# Mutants of a minibinder against methylated-DNA--[protein]-cysteine S-methyltransferase

Target, from Planctomycetaceae (possibly a single domain of the protein): MKLTTPRNLCSFETELGWMLLAGTDRQVLYLSIGNRSAEHAEQRWHESGLFEADASPVDSDWYPEARELLTAYAAGEVVELDKIVCNLPGRTPFQRDVLQLVQRIPRGEVLTYGEVAKRVGRPGAARAVGATMASNTIPLIIPCHRVVGANGRLTGFSAPRGIDMKRQLLDLEQTPTPVLF

Starting binder: DDDDEEDFKKALELLAKIGKKMIDKYKEKYGGKKPSKEKVLEFFKSRAGYYDDEVYDAILEAAKKVLQ

Predicted structure:
């Protein structure tokens, strides 16, 4: 499978850590968040495995409207990220339908994996939705954190080891935590 | 149904391909050194960003294939 290689990348600092936004012609291919520094963001870019080794994207503010929206979102402002244009190469029709539907989930709302599956016309495909979310290369803009399990993890406020970015993002959007101990 | 299982299989195959490429890129950067088993598992877990047991188990199965 041949992955589309972005021509541009941009690193910038936000309240959610450093972000790296990569793409071509105002179409986003990749976003990473929660990086400790620009160097850490670039390290994760090189380690991602998503793009050809001989790629040499230009470091530039290539999509300033997206950067401004992402910065505002990270600061807790109520902004819409669904206007940011994404490119989803190498996706099956099902995977593309899922990612596009998820991009339209409004801030502060969630859907279950089963509800996403139902809305794309595949009511038995909750597991395939979950695996599709796991491969999402453009978090926040395609808000995979807004897709949750029907039963949820009963470990509520007990954090798993490391950073619980999904819970942090849902809290930022003021979505109630569904389960407490 | 068979279409649901095929879509699940295709989504897992994509995730496993990404993981294998991550390993190859790590080796390229660090002189042929393989990432630790823990770093590979962390990669797969962090990409899920959630705690649905059914999907989590499937992601771990994809990680086991990559770690072979």
């Amino acid at each position: 499978m041949k992955l589309t290689t972005p021509r541009n990348l941009c690193s910038f600092e936000t309240e959610l850590g450093w972000m790296l936004l990569a793409g071509t012609d105002r179409q986003v291919l990749y976003l990473s968040i929660g990086n400790r520094s620009a160097e850490h963001a670039e390290q994760r870019w090189h380690e991602s495995g998503l793009f050809e080794a001989d790629a040499s994207p230009v470091d530039s503010d290539w999509y300033p409207e997206a950067r401004e929206l992402l910065t505002a979102y990270a600061a807790g402002e109520v902004v819409e990220l669904d206007k940011i244009v994404c490119n989803l190469p190498g996706r099956t029709p099902f995977q593309r339908d899922v990612l596009q539907l998820v991009q339209r989930i409004p801030r502060g709302e969630v859907l279950t994996y089963g509800e996403v599956a139902k809305r794309v016309g595949r009511p038995g495909a909750a597991r395939a939705v979950g695996a599709t979310m796991a491969s999402n290369t453009i978090p926040l803009i395609i808000p995979c954190h807004r897709v949750v399990g029907a039963n949820g993890r009963l470990t509520g406020f007990s954090a798993p080891r490391g950073i619980d970015m999904k819970r942090q993002l849902l809290d930022l959007e003021q979505t109630p935590t569904p389960v407490l101990f | 149904d068979d279409d649901d299982e095929e879509d699940f299989k295709k989504a897992l195959e994509l995730l496993a391909k990404i993981g294998k490429k991550m390993i190859d890129k790590y080796k390229e950067k660090y002189g042929g050194k393989k990432p630790s088993k823990e770093k590979v598992l962390e990669f797969f877990k962090s990409r899920a960003g959630y705690y649905d047991d059914e999907v989590y188990d499937a992601i771990l199965e994809a990680a086991k294939k990559v770690l072979q």

All structures and binding effects described here are computed, not measured.

## 1. E5Q + D53P

The E5Q + D53P mutant is a better predicted binder than the starting design. Binder E5 in helix 1 gives up a salt bridge with target R127, and D53 at the start of helix 3 gives up one with target R153. Neither replacement keeps a stable contact. However, binder D52 gains a hydrogen bond to target Y113, E54 settles against the same tyrosine, and V55 reaches target A134. Proline suits the first turn of a helix and may help position these neighbors, although the swaps are not tested separately. This mutant becomes the parent sequence.

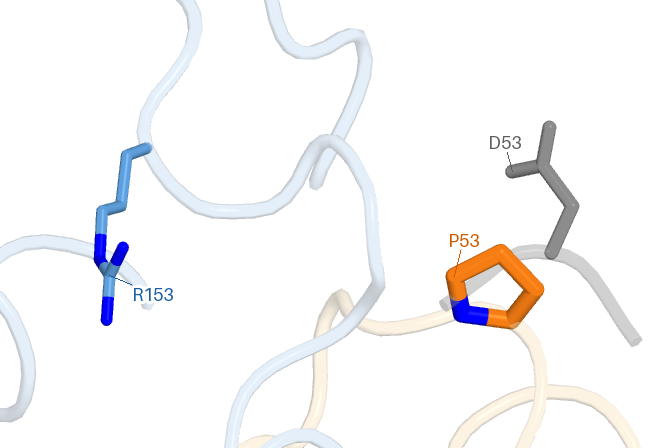
D53P near target R153, with the old side chain in gray, the new one in orange and the target in blue. Here and below, any dashes link polar atoms that lie close in one sampled model; a bond that most other predictions lack is treated as absent in the text.

## 2. F8Y + L15F + K21D + Y51I

With F8Y + L15F + K21D + Y51I, predicted affinity decreases. The helix 1 swaps preserve their partners on the target: position 8 lies against R127, A128 and A131, position 15 against A134 and S135, and position 21 against G49. In the binder's loop, Y51 touches target A159, I163 and K166, whereas the smaller isoleucine has no lasting partner. This is the visible difference, but it need not be the cause. The parent sequence is kept.

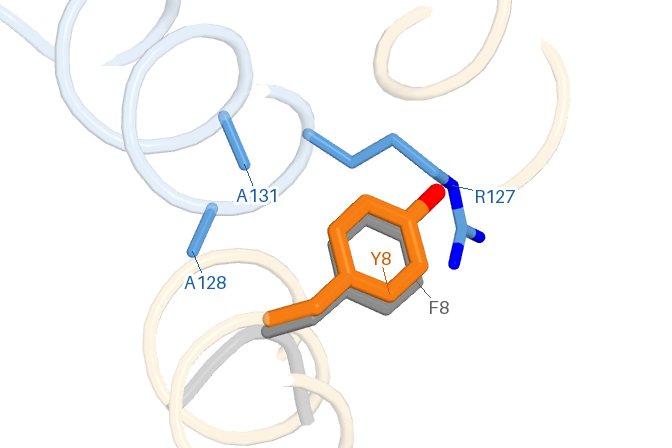
F8Y beside target R127, A128 and A131.

## 3. F8I + K17L + K25Q + Y50I

F8I + K17L + K25Q + Y50I is far inferior by the score and cannot be placed reliably on the target. Two aromatic rings give way to β-branched side chains: binder F8 on target R127, A128 and A131, and loop residue Y50 on target P160. The helix 1 lysines only graze the target, K17 at M1 and K25 at H46 and E47. No single swap can be blamed.

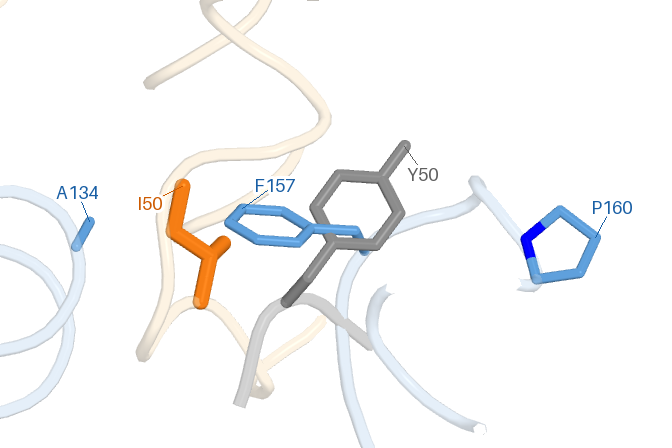
Y50I with target A134, F157 and P160.

## 4. D1E + D4E + Q5K + L15S

The swaps D1E + D4E + Q5K + L15S are predicted to impair binding severely, leaving no trustworthy model of the complex. In the parent sequence, D1 brushes target R122, D4 forms a salt bridge with it and lies against target G124 and A125, and Q5 has no regular partner. Both acidic swaps conserve charge. L15S removes a hydrophobic side chain from target A134 and S135, a plausible but unisolated cause.

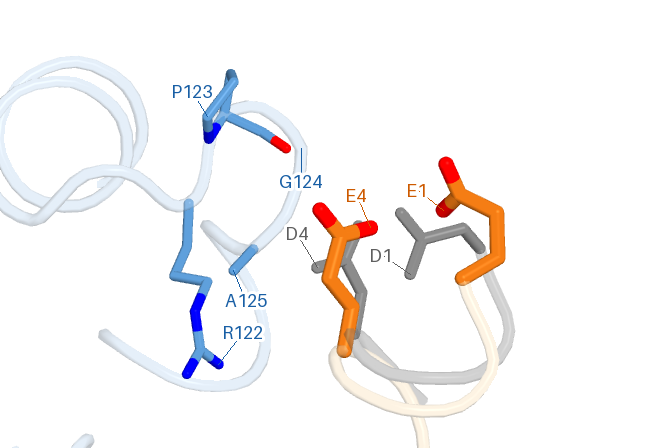
D4E and D1E near target R122, P123, G124 and A125.

## 5. D7S + E54M

D7S + E54M gives a much poorer predicted binder whose position on the target is uncertain. Binder D7 in helix 1 rests against target F94 and pairs with target R122, a salt bridge that serine cannot form. Binder E54 in helix 3 lies against target Y113. Both swaps remove negative charge near an arginine-bearing surface, which may account for the decline.

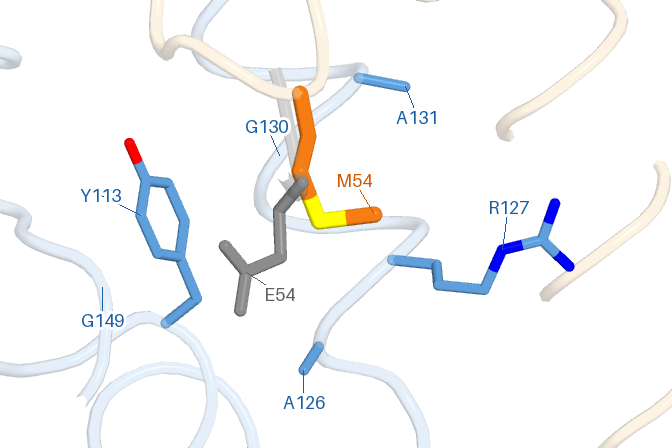
E54M, laid onto the parent's pose, with target Y113, A126, R127 and G149.

## 6. K45F + E54R

The K45F + E54R mutant is inferior by the score. Position 45 in helix 2 has no consistent target contact as either residue. Binder R54 keeps target Y113 and extends to A126 and R127, while binder Y51 gains target G162. Despite these additions, the arginine brings a positive charge close to target R127, and repulsion probably offsets the extra packing.

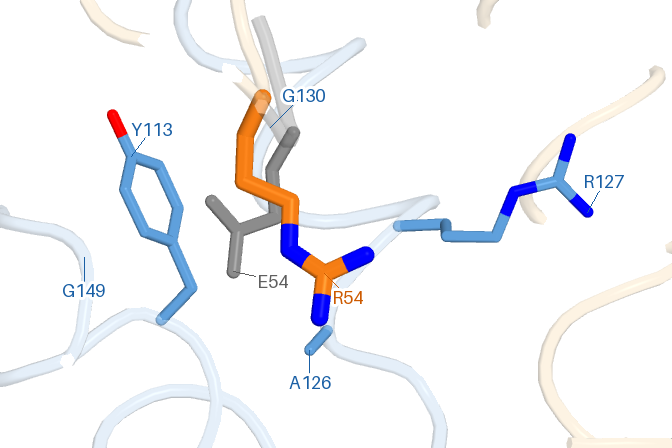
E54R among target Y113, A126, R127, G130 and G149.

## 7. F8E + G49F

F8E + G49F leaves predicted affinity essentially unchanged. Binder E8 retains target R127 and A128 and forms a salt bridge with the arginine, but loses target A131, which binder L12 now touches. In the loop, binder G49 only skims target Y113 and K166, whereas F49 reaches the hydrophobic target residues I33, P139 and M165. The swaps may each be neutral or may cancel out. Neither is carried forward.

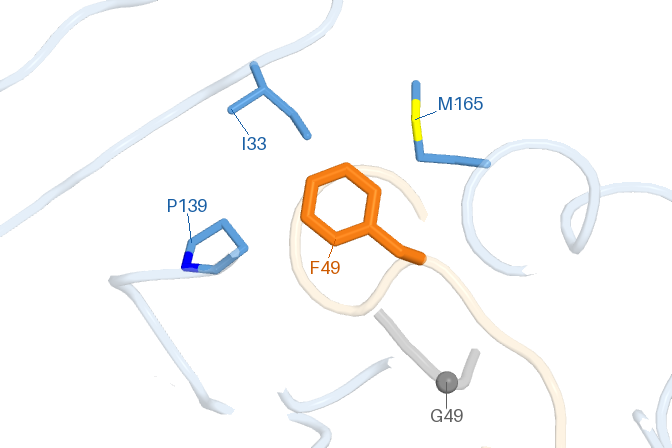
G49F, with the old binder laid onto the new pose, beside target I33, P139 and M165.

## 8. A11V + K21H + E54D + E61Q

Predicted affinity falls sharply with A11V + K21H + E54D + E61Q, and no dependable binding geometry emerges. Binder A11 sits against target A131, where valine may be too bulky, and binder K21 lies on target G49. In helix 3, E54D shortens the side chain that meets target Y113, and E61Q removes the charge behind a salt bridge with target R127. Any of these could contribute.

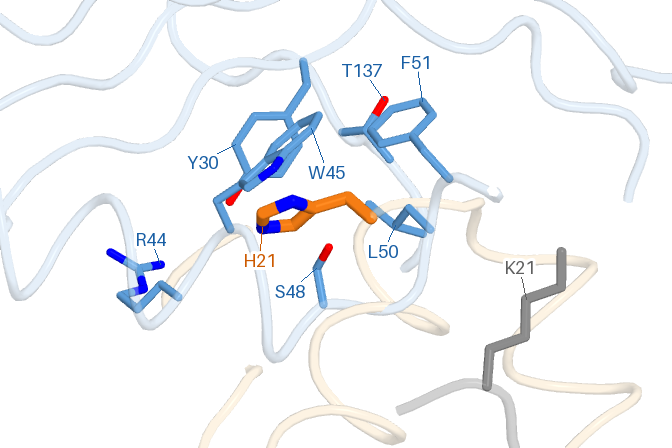
K21H, laid onto the parent's pose, near target R44, W45, S48, L50 and F51.

## 9. E54D + E61R

E54D + E61R is predicted to impair binding greatly. The shorter binder D54 leaves target Y113 for R127, and binder R61 has no persistent partner in place of the glutamate's salt bridge with R127. The losses extend to unchanged residues: binder D52 loses its hydrogen bond to target Y113 and its salt bridge with target K166, and binder V55 leaves Y113. The helix 3 swaps thus appear to loosen the whole cluster around this tyrosine.

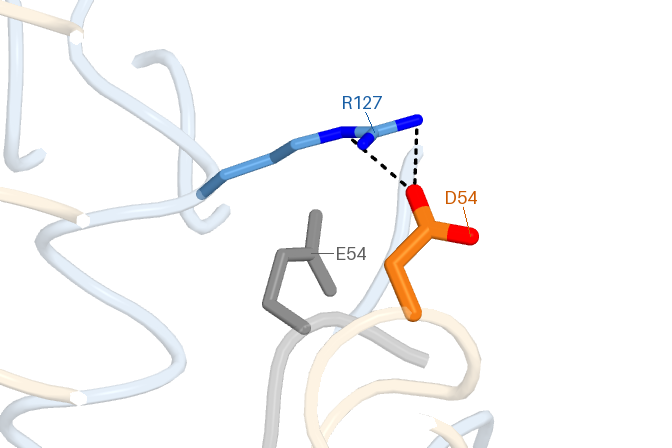
E54D, with the old binder laid onto the new pose, next to target R127.

## 10. S46Q + Y51K

The S46Q + Y51K mutant is a far poorer predicted binder. In helix 2, binder S46 hydrogen-bonds to target R44, but Q46 merely grazes target G162. Binder K51 trades the tyrosine's contacts with target A159, I163 and K166 for glancing ones with F157 and S158. Binder L12, L14 and Y50 gain target A131, S135 and Y113, respectively. However, binder D52 again loses its polar bonds to Y113 and K166, and E54 leaves Y113, which seems to outweigh the gains.

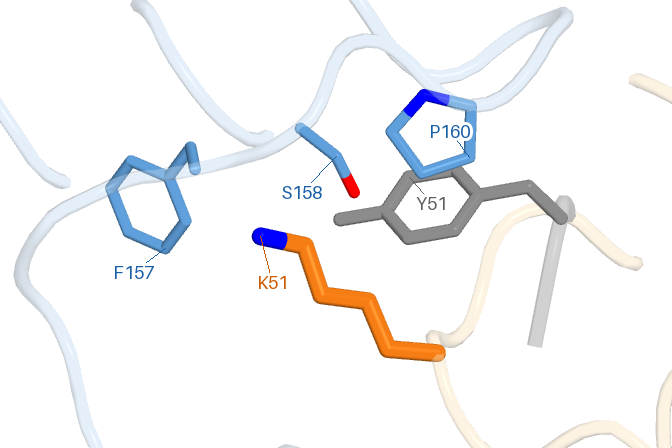
Y51K, with the old binder laid onto the new pose, near target F157, S158 and P160.

## 11. F8K + L14E + M22L + A58F

By the score, F8K + L14E + M22L + A58F is greatly inferior, and its placement is unreliable. F8K puts a positive charge where the binder meets target R127, and L14E replaces the hydrophobic contact with target M1 and R91 by a carboxylate. A58F introduces a large ring where helix 3 lies against target A131. Repulsion, lost packing and crowding are all possible. Binder M22 only brushes target E47, S48 and G49, so its swap is a less obvious suspect.

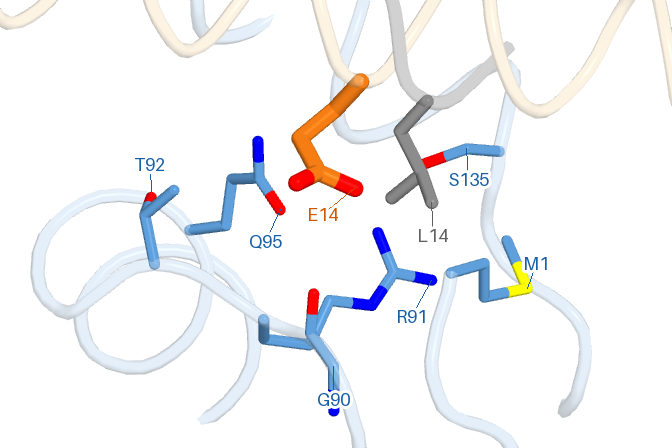
L14E, laid onto the parent's pose, with target M1, G90, R91, T92, Q95 and S135.

## 12. K10E + L14F + A48S + Y51P

K10E + L14F + A48S + Y51P is predicted to improve binding. Binder E10 stays on target T92 and adds a backbone hydrogen bond with target Q95. Binder F14 keeps target M1 and R91 and extends to G90 and S135, suggesting that the ring fills this site more fully than leucine. Elsewhere, binder A11 gains target Q95, K25 gains target G49, and R47 hydrogen-bonds to the backbone of target N136.

Binder S48 drops the alanine's faint contact with target C144, and P51 gives up target A159, I163 and K166. Binder D3 and D4 also lose their polar bonds to target R122. These contacts are evidently dispensable here, so the loss of Y51 packing is not by itself a sufficient explanation for mutants 2 and 10. All four swaps enter the parent sequence and share the credit.

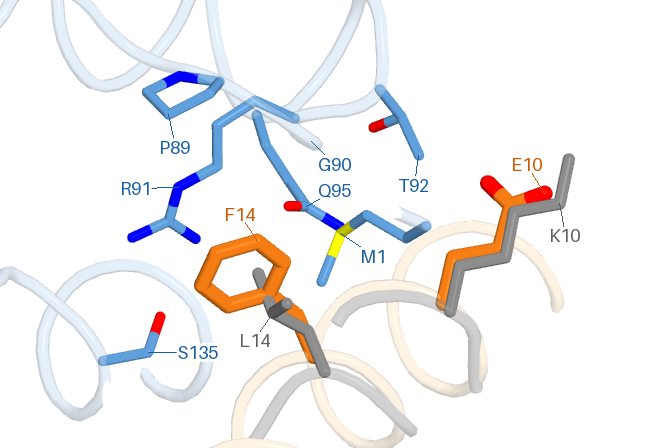
L14F and K10E with target M1, G90, R91, T92, Q95 and S135.

## 13. F8M + L15A + R47A + P53I

Predicted affinity decreases markedly with F8M + L15A + R47A + P53I. Binder M8 preserves the contacts with target R127, A128 and A131, and position 53 still has no stable partner. Binder A15, however, loses target A134 and hardly reaches S135, while A47 cannot supply the side-chain hydrogen bond to target N136. Binder A11 and I18 also leave target Q95 and S135, respectively. The two truncations to alanine are the likeliest causes.

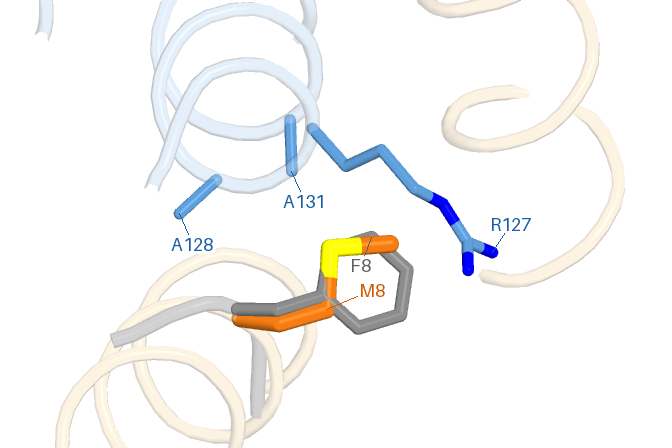
F8M against target R127, A128 and A131.

## 14. P53D + A58P

The P53D + A58P mutant is far inferior by the score. The direct contacts do not explain this: position 53 remains unpartnered, and binder P58 still touches target A131. Yet binder R47 loses its hydrogen bond to target N136, and D52 loses its bonds to target Y113 and K166. Moving proline from the start of helix 3 to its interior, where it interrupts backbone hydrogen bonding, may distort this part of the binder.

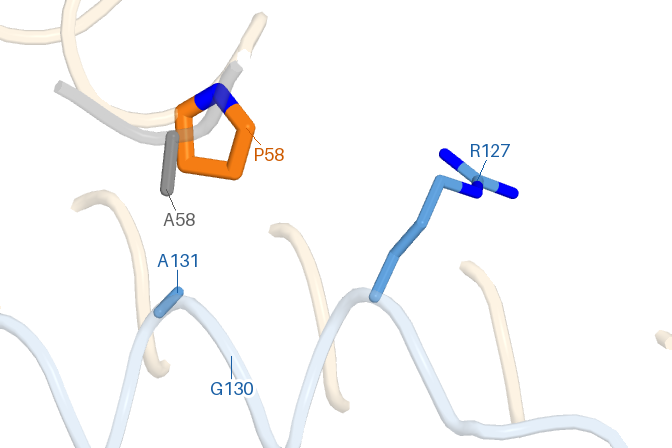
A58P beside target R127, G130 and A131.

## 15. D7G + L15T + M22Q + F43R

D7G + L15T + M22Q + F43R yields a much poorer predicted binder with no credible docked arrangement. Glycine removes the side chain with which binder D7 meets target F94 and R122, and threonine shortens the one that covers target A134 and S135. Both are weaker helix formers than leucine or alanine. Binder M22 only skims target E47 and S48, and F43 in helix 2 has no regular target partner, so these two swaps could instead act through the binder's fold.

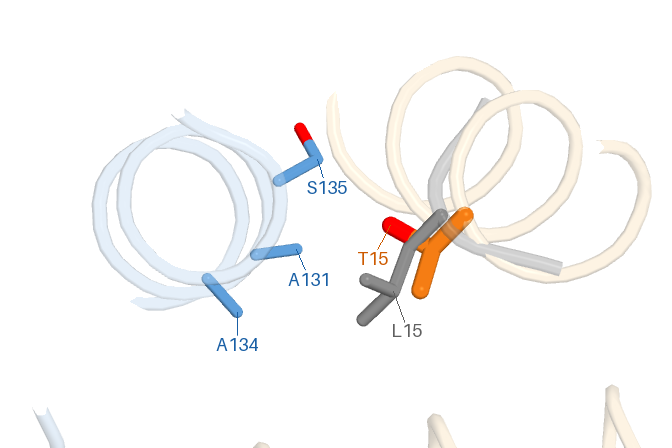
L15T near target A131, A134 and S135.

## 16. K45V + P53D

With K45V + P53D, predicted affinity drops steeply and the binder sits differently on the target. Neither original residue has a stable target contact, and of the replacements only V45 grazes the target, at G156. Binder D3 and D4 recover their bonds to target R122, and L12 gains target A131, but A11 leaves target Q95 and D52 separates from target Y113. Together with mutants 1 and 14, this suggests that P53 helps hold D52 in place, although it is never swapped alone.

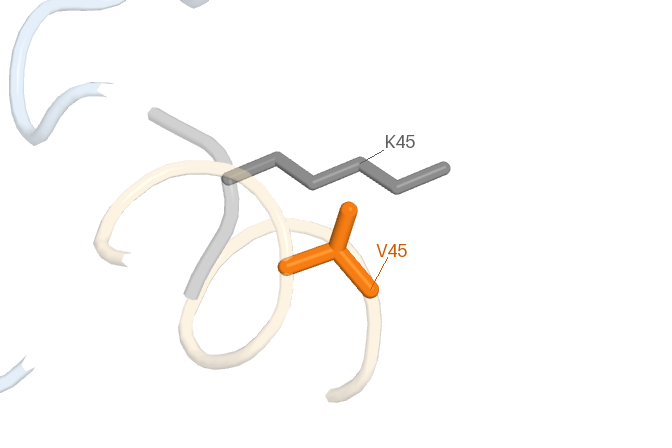
K45V, with no target residue close enough to be drawn.

## 17. L15Q + R47M + S48G + D52Y

L15Q + R47M + S48G + D52Y is predicted to impair binding strongly, and the binder is repositioned. Binder D52 hydrogen-bonds to target Y113 and the G149 backbone, touches V148 and pairs with K166. Y52 makes none of these polar bonds and instead lies against target Y113, A126 and R127, while binder E54 and V55 leave Y113.

Binder Q15 keeps target S135 but loses A134, and M47 loses the hydrogen bond to target N136. Position 48 remains unpartnered. Binder V55 gains target A131, and A11 loses target Q95. The broken D52 network probably matters, but it is not the only loss.

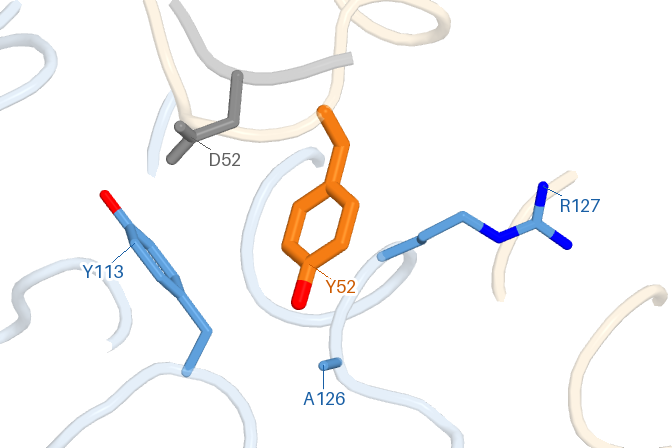
D52Y, with the old binder laid onto the new pose, beside target Y113, A126 and R127.

## Final design and the preferences of the target

The best design is mutant 12, which carries E5Q + K10E + L14F + A48S + Y51P + D53P. It is far superior to the starting binder by the score, and its interface is modelled with confidence.

Final binder: DDDDQEDFKEALEFLAKIGKKMIDKYKEKYGGKKPSKEKVLEFFKSRSGYPDPEVYDAILEAAKKVLQ

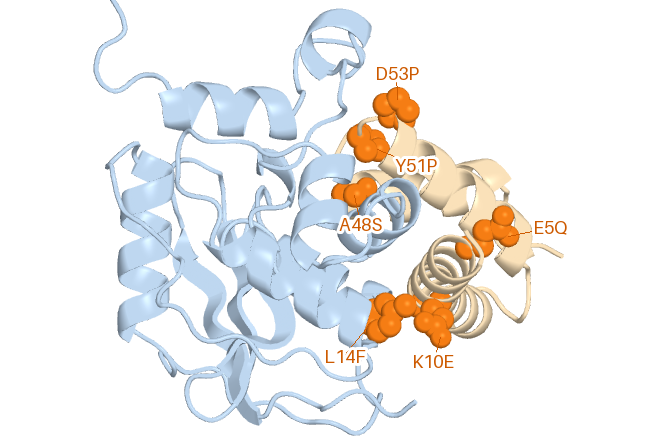
The final complex, with the target in pale blue, the binder in pale orange and side chains that differ from the start as orange spheres.

Because every mutant combines swaps, the preferences at single positions are inferred. Along binder helix 1, the predictions favor an acidic D7 against target F94 and R122, E10 beside target T92 and Q95, an aromatic F14 on target M1, G90, R91 and S135, and a hydrophobic L15 on target A134 and S135. Every mutant that replaces D7 or L15 is a poorer predicted binder. Binder F8 covers target R127, A128 and A131, although glutamate is tolerated there alongside G49F. Alanines at binder positions 11 and 58 suit the close approach to target A131.

Around target Y113, the predictions favor the short carboxylate of binder D52, which links Y113, G149 and K166, supported by E54 and a hydrophobic V55. Every mutant that loses the D52 hydrogen bond to Y113 has much lower predicted affinity. Proline is favored at the start of helix 3, and binder R47 adds a hydrogen bond to the backbone of target N136.

The predictions argue against positive charge facing target R127, small or polar residues at binder position 15, extra bulk against target A131 and proline in the interior of helix 3. Added contacts elsewhere do not compensate in any mutant that disrupts the D52 network.